# Substitutions in a nanobody designed against a tail assembly chaperone

The target was a tail assembly chaperone, or possibly one domain of it. Its binding site was a helical surface where aromatic and aliphatic side chains lay among polar and charged ones.

Target sequence: MAKQKLSIDTGVQEFEINGSGVLRFNPSDPNVYNRFTEMLEKVQAVENELVEKAGQLPKEDNGVAALALLADADRKTKAALQEAFGKENDFDQLLDGVNLMAVAGNGERVVTNLLDALRPIVQEGASRFYEEKANAAVAKAQANREARRAAGHK

Starting nanobody (VHH) sequence: QVQLQESGGGLVQAGGSLRLSCTTSGRTFIIFTISWFRQAPGEEREFVGAINVYIGVTDYADSVKGRFTISRDNAKNTFYLQMNSLKTEDTAVYYCAASPKETVRSPDEVDYWGQGTQVTVSS

Predicted structure:
Amino acid sequence: MAKQKLSIDTGVQEFEINGSGVLRFNPSDPNVYNRFTEMLEKVQAVENELVEKAGQLPKEDNGVAALALLADADRKTKAALQEAFGKENDFDQLLDGVNLMAVAGNGERVVTNLLDALRPIVQEGASRFYEEKANAAVAKAQANREARRAAGHK
Amino acid sequence: QVQLQESGGGLVQAGGSLRLSCTTSGRTFIIFTISWFRQAPGEEREFVGAINVYIGVTDYADSVKGRFTISRDNAKNTFYLQMNSLKTEDTAVYYCAASPKETVRSPDEVDYWGQGTQVTVSS
């Protein structure tokens, strides 16, 4: 017995990153918005932990331990991003193995530049979701008002 | 990490209107709520209103509901507090505030404060 295919349009959109990686998600999915809020808290916690532990390193052995701290922070940050945007999105591959805690040319961490770029996309998608709910509620209220007027003239 | 700058305060007669502005900069992607608080001399900071910066839902204190409106200009990272039908009891220093939380009604929930702008309502 052959498997039957079922294609469901989930509203997934594609975003090309740095000319080679493709991030796939539905920006209007309220689950993405909710997970994005949770991801930001996790990323902040990872950054705070990195700073704290780096400040506690003994000076004579900072090179090896510091690299391990950065690698751990990178893994945690990429995992938090994947939780927000979905299992098919591997942020290590999307960013060609760049450590998200590394400093970019503008002096910010790479993760900061990434989140700055993603924010307007998530913001626009979230706004559309709430606008659609608000428009539906208004349309329903207008239909109810017209029904009452028609009944009242009888 | 996040900087807030208020403007638009001043002196106005009762029944008048003012519009305050709050411009945000820095790591603004971490901010989910922009709120306005006010403080009269000798009083604690009082919640005035808030907006969720992603979805645009607003919340207001009962004392200002129907008179004050929060709006935004995403292109300028700027939020506005439109204050209409002002009363002498609205006299206070008004603060713009930012938080990574989706809802804010208490000063304890605020992570970033502006420096404040004085609003004085004369009778």

All structures and outcomes here are computed predictions, plausible but untested by experiment. Residues are numbered sequentially along each chain, not by an antibody scheme.

In the starting design, binder residues F29 and F32 in CDR1 and Y54 and I55 in CDR2 packed against the site. Polar links surrounded them, including a salt bridge from binder R27 to target E47. This design was the first lead, and each step made substitutions in the current lead.

1. F29K, in CDR1, reduced predicted binding. The phenylalanine had rested against target L40, T112, L115, D116 and R119, whereas the lysine variant could not be placed reliably. A patch containing leucines probably suited a nonpolar ring better than a flexible, charged chain.

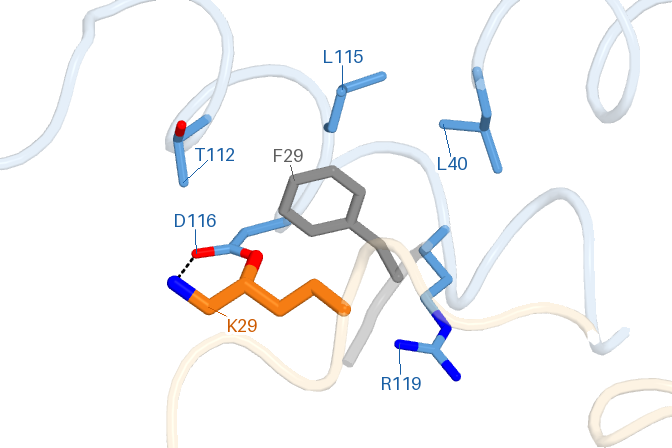
F29K beside target L40, T112, L115, D116 and R119, with the old side chain in gray, the new one in orange and target residues in blue. Only one of the repeated predictions is pictured each time, with dashes for its possible hydrogen bonds; only those that persist from model to model count as bonds in the text.

2. Y54L, in CDR2, also reduced predicted binding. The tyrosine had packed against target Y33, F36, R119, V122 and Q123, with a backbone hydrogen bond to S127. With leucine, the binding geometry was uncertain. Leucine is hydrophobic but may have lacked the reach and flat face needed here.

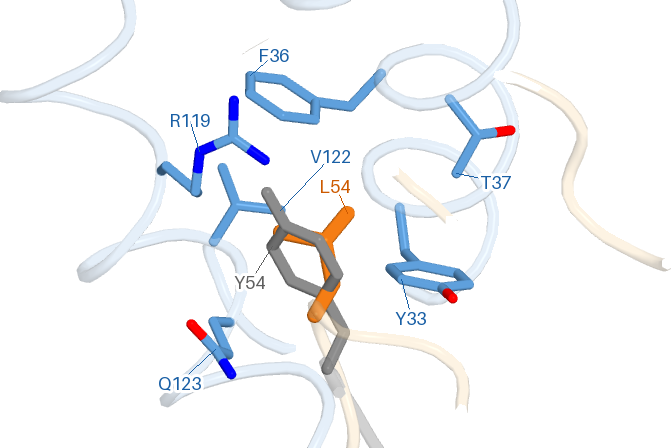
Y54L among target Y33, F36, T37, R119, V122 and Q123.

3. The CDR2 pair V53I/I55F reduced predicted binding. Binder V53 had made a backbone hydrogen bond to target Q123, and binder I55 had touched target Y33, A126 and Y130. Both substitutions added bulk, so crowding was possible, but no dependable complex emerged and their effects could not be separated.

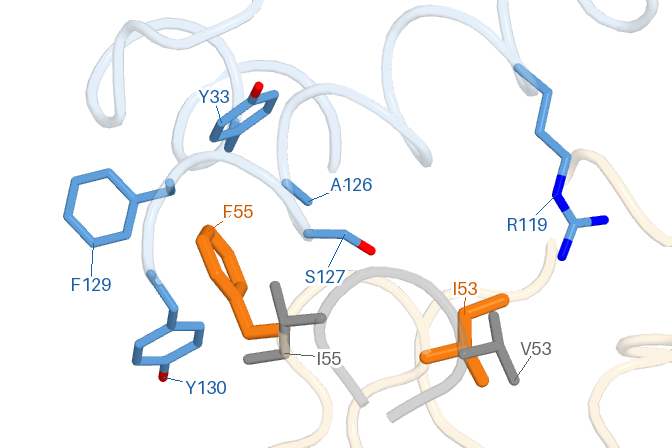
V53I/I55F near target Y33, R119, A126, S127, F129 and Y130.

4. With Y54F, predicted binding was reduced. Phenylalanine kept the ring that had lain against target Y33, F36 and V122, yet the nanobody no longer had a well-defined placement. Only the hydroxyl had been removed, which suggested that an aromatic ring alone was insufficient.

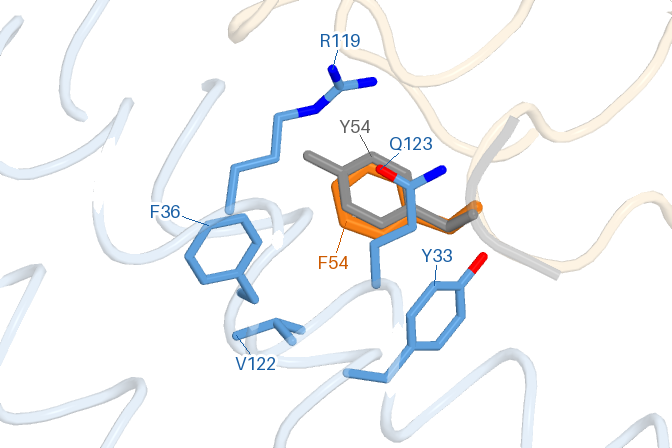
Y54F with target Y33, F36, R119, V122 and Q123.

5. Y54V reduced predicted binding and left the complex poorly defined. Short, branched valine probably could not span the surface that tyrosine had covered, from target Y33 and F36 across to V122 and Q123.

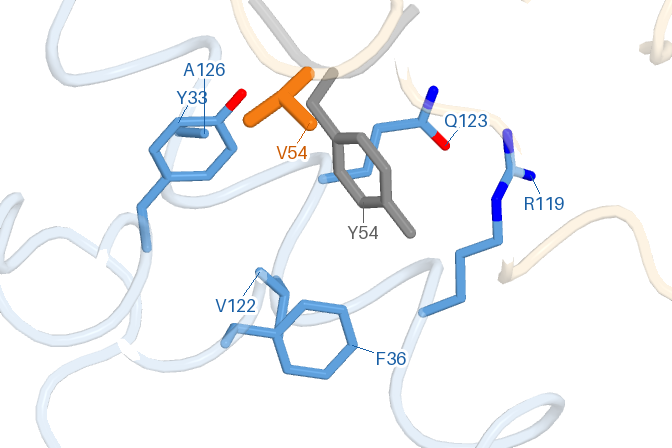
Y54V overlaid on the earlier design's pose, near target Y33, F36, R119, V122, Q123 and A126.

6. N52D, in CDR2, reduced predicted binding. The asparagine had formed a hydrogen bond with target Y33, and the variant gave no trustworthy arrangement to compare. Aspartate is similar in shape but lacks the amide donor, and its charge may have been unwelcome near binder E102, which bonded to the same tyrosine. The starting design remained the current lead.

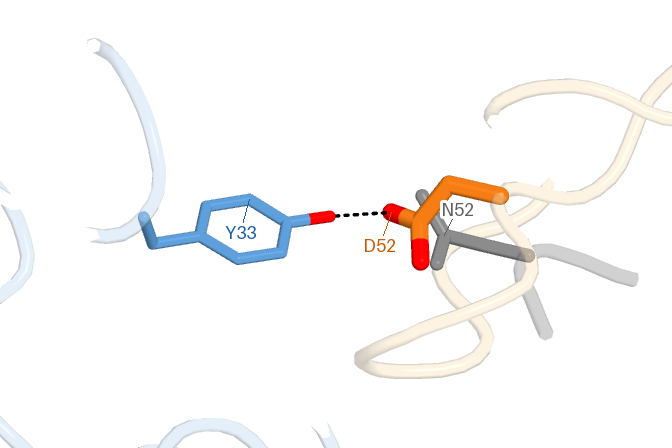
N52D beside target Y33.

7. I55K, in CDR2, greatly improved predicted binding and gave a new lead. Lysine retained the packing against target Y33 and Y130 but lost that with A126, while binder Y54 gained a backbone-to-backbone hydrogen bond with target S127. Lysine can lay its hydrocarbon stem along aromatic rings while keeping its charged tip in water. That arrangement may have let the loop settle closer to the helix.

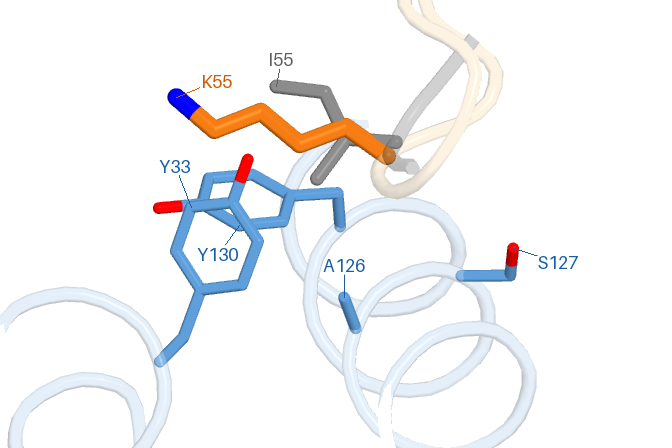
I55K with target Y33, A126, S127 and Y130.

8. F29P sharply reduced predicted binding. In the current lead, the phenylalanine had contacted target T112, L115, D116 and R119; with proline, the nanobody's position was unresolved. Proline removes the large aromatic surface and restricts the backbone, and either change could have disturbed CDR1.

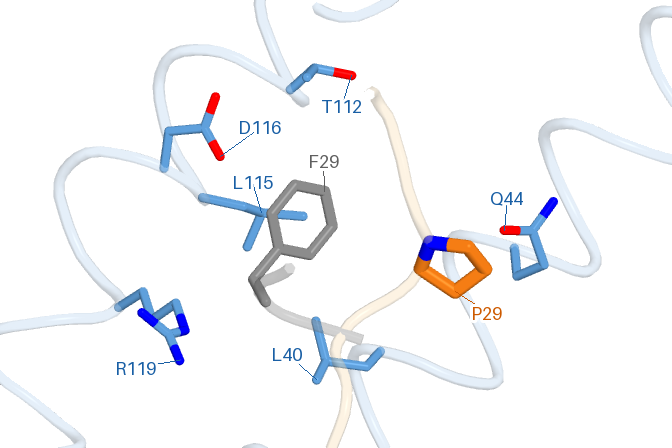
F29P overlaid on the earlier design's pose, near target L40, Q44, T112, L115, D116 and R119.

9. Together, I30M/F32L in CDR1 improved predicted binding, and both were carried forward. Binder I30 had made no lasting contact, whereas methionine reached target Q44. Binder F32 had touched target Y33, T37 and L40, of which leucine retained only T37. Binder R27 also gained a hydrogen bond to target T112. The loop seemed to benefit from redistributing its contacts, although neither substitution could be credited alone.

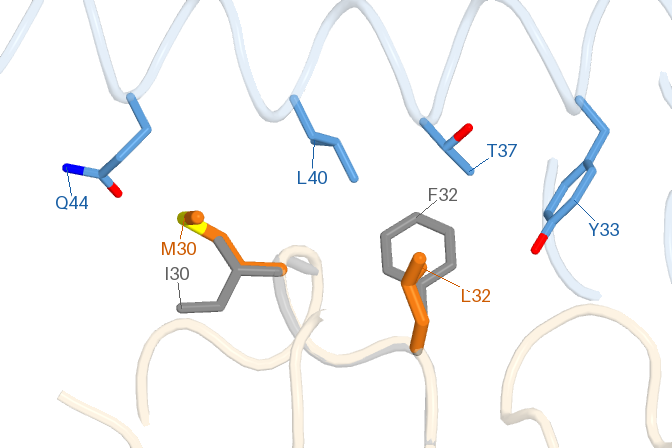
I30M/F32L near target Y33, T37, L40 and Q44, with the old binder overlaid on the new pose.

10. K101R, in CDR3, left predicted binding essentially unchanged and was not kept. Neither side chain engaged the target consistently, so exchanging one positive residue for another presumably altered little at the interface.

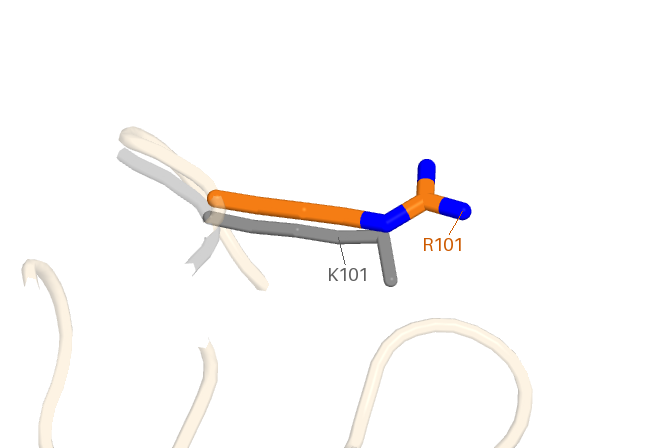
K101R, with no target residue close enough to be drawn.

11. Y54F, now made in the lead carrying I30M/F32L/I55K, greatly reduced predicted binding. Tyrosine had retained its original packing and its backbone hydrogen bonding to target S127, but phenylalanine again gave an uncertain complex. As in step 4, the hydroxyl appeared to matter, though the contacts did not establish why.

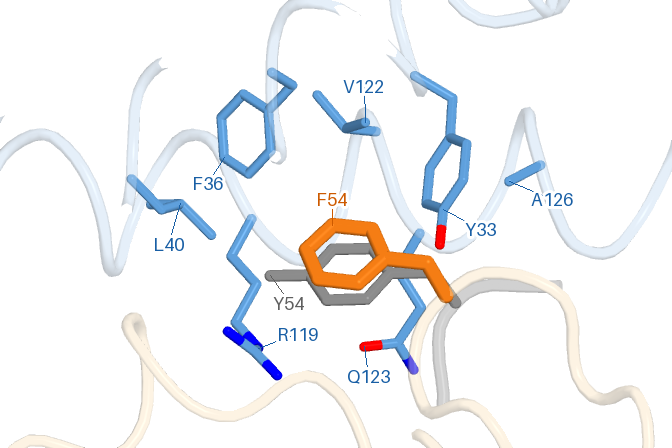
Y54F among target Y33, F36, L40, R119, V122, Q123 and A126.

12. P100L, in CDR3, improved predicted binding and joined the current lead. Proline had made no persistent contact, and leucine only grazed target Q44. So light a touch hardly explained the gain; releasing proline's constraint on the loop may have contributed.

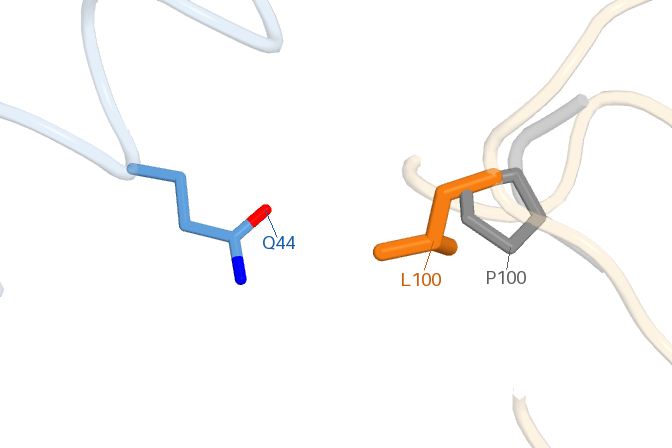
P100L beside target Q44.

13. With E102M, in CDR3, predicted binding was greatly reduced. The glutamate had both packed against target Y33 and formed a hydrogen bond with it. Methionine offers a chain of similar length but no carboxylate, and the variant had no reliable placement. The polar link may therefore have helped to position the nanobody.

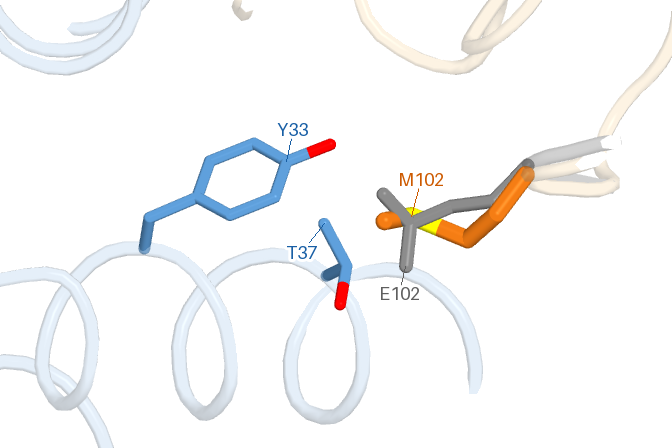
E102M overlaid on the earlier design's pose, near target Y33 and T37.

14. T28S/L100Y, spanning CDR1 and CDR3, strongly reduced predicted binding. Binder T28 had only brushed target R119, whereas serine formed a backbone hydrogen bond to it. However, tyrosine lost the leucine's light contact with target Q44, and binder framework residue N74 lost its hydrogen bond to target Q123. Neither substitution could be singled out, but a new hydrogen bond did not ensure a better interface overall.

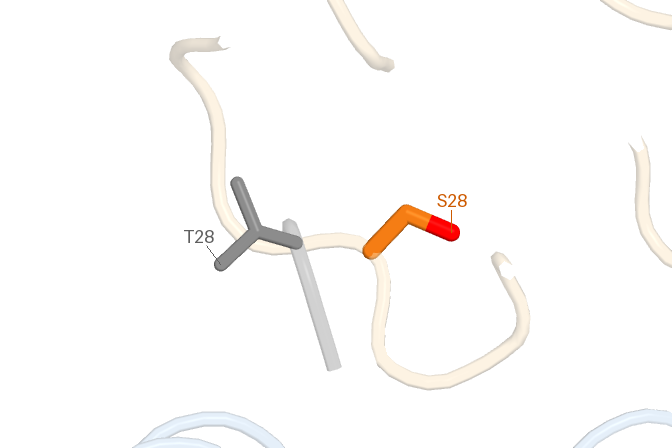
T28S with the old binder overlaid on the new pose and no target residue close enough to be drawn.

15. M30Y/K55P, in CDR1 and CDR2, greatly reduced predicted binding. Binder M30 had lain against target L40 and Q44, and binder K55 against target Y33 and Y130. The variant's contacts could not be assigned with confidence. A rigid ring may have fitted poorly in place of methionine, or proline may have distorted CDR2 and removed its lysine packing; the step did not distinguish these possibilities.

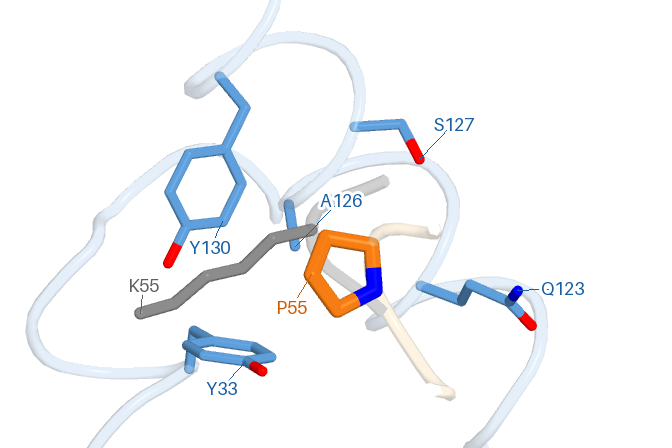
K55P with target Y33, Q123, A126, S127 and Y130.

16. F29R reduced predicted binding by a large margin. Arginine formed a salt bridge with target E47 and a hydrogen bond to T112, and still touched L115, but gave up the ring's packing against L40, T112, D116 and R119. Elsewhere, binder L32 lost contact with target T37, binder Y54 lost a backbone hydrogen bond to target S127, and binder N74 lost its bond to target Q123. The new polar links apparently could not repay this wider disruption.

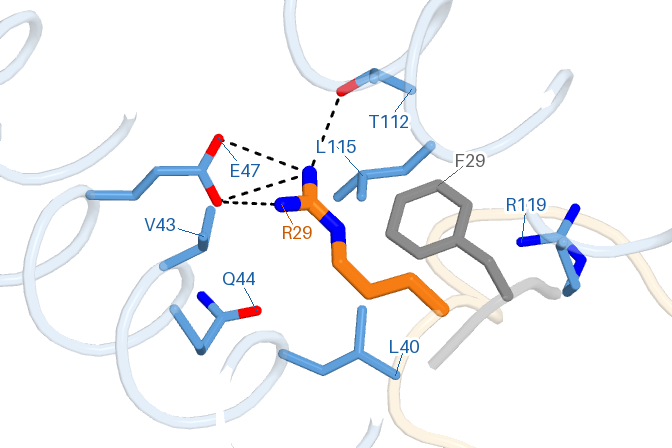
F29R among target L40, V43, Q44, E47, T112, L115 and R119.

17. E102I greatly reduced predicted binding, leaving the nanobody's orientation in doubt. The isoleucine side chain could not reproduce glutamate's hydrogen bond to target Y33. Together with step 13, this suggested that hydrophobic bulk, whether flexible or branched, was a poor replacement for the carboxylate.

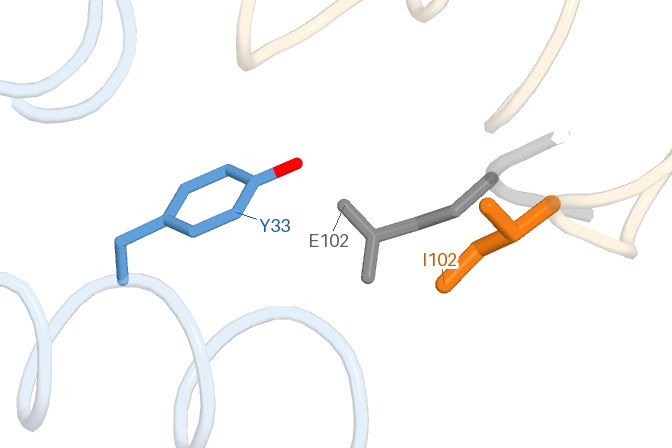
E102I beside target Y33.

18. V53P, in CDR2, improved predicted binding and was retained. Proline preserved the backbone hydrogen bond to target Q123, and neighboring binder N52 regained its bond to target Y33, which had lapsed since the starting design. Proline may have held the loop in a shape suited to both interactions.

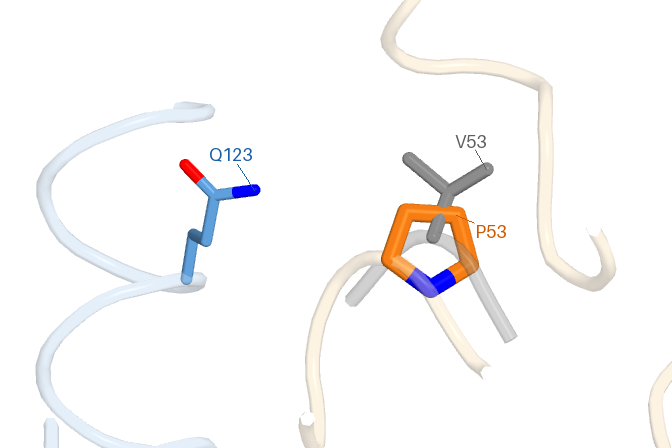
V53P beside target Q123.

The best design carried I30M/F32L/V53P/I55K/P100L. Its predicted binding was greatly improved over the start, and its interface was modelled with confidence.

Final nanobody sequence: QVQLQESGGGLVQAGGSLRLSCTTSGRTFMILTISWFRQAPGEEREFVGAINPYKGVTDYADSVKGRFTISRDNAKNTFYLQMNSLKTEDTAVYYCAASLKETVRSPDEVDYWGQGTQVTVSS

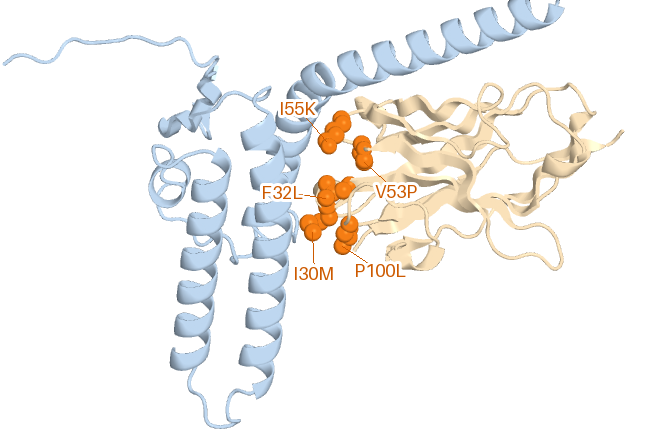
The whole final complex, with the target in pale blue, the binder in pale orange and the side chains that differ from the start as orange spheres.

The predictions favored a binder with two aromatic anchors: F29 against the target patch around L40 and L115, and Y54 against target Y33, F36, R119, V122 and Q123. They also favored hydrogen-bonding partners for target Y33, supplied by binder N52 and E102, and lysine at binder position 55 alongside target Y33 and Y130. Around this core, binder R27 paired with target E47, while framework residues R72, N74 and N77 bonded to target S127, Q123 and R119, respectively. In the loops, the preferred choices were the M30/L32 pair, proline at 53 and leucine at 100.

The predictions argued against positive charge or proline at binder position 29, aspartate at 52, hydrophobic replacements at 102, and every tested replacement of Y54, even phenylalanine. They favored keeping the anchors and their polar network intact while adjusting the loop residues around them.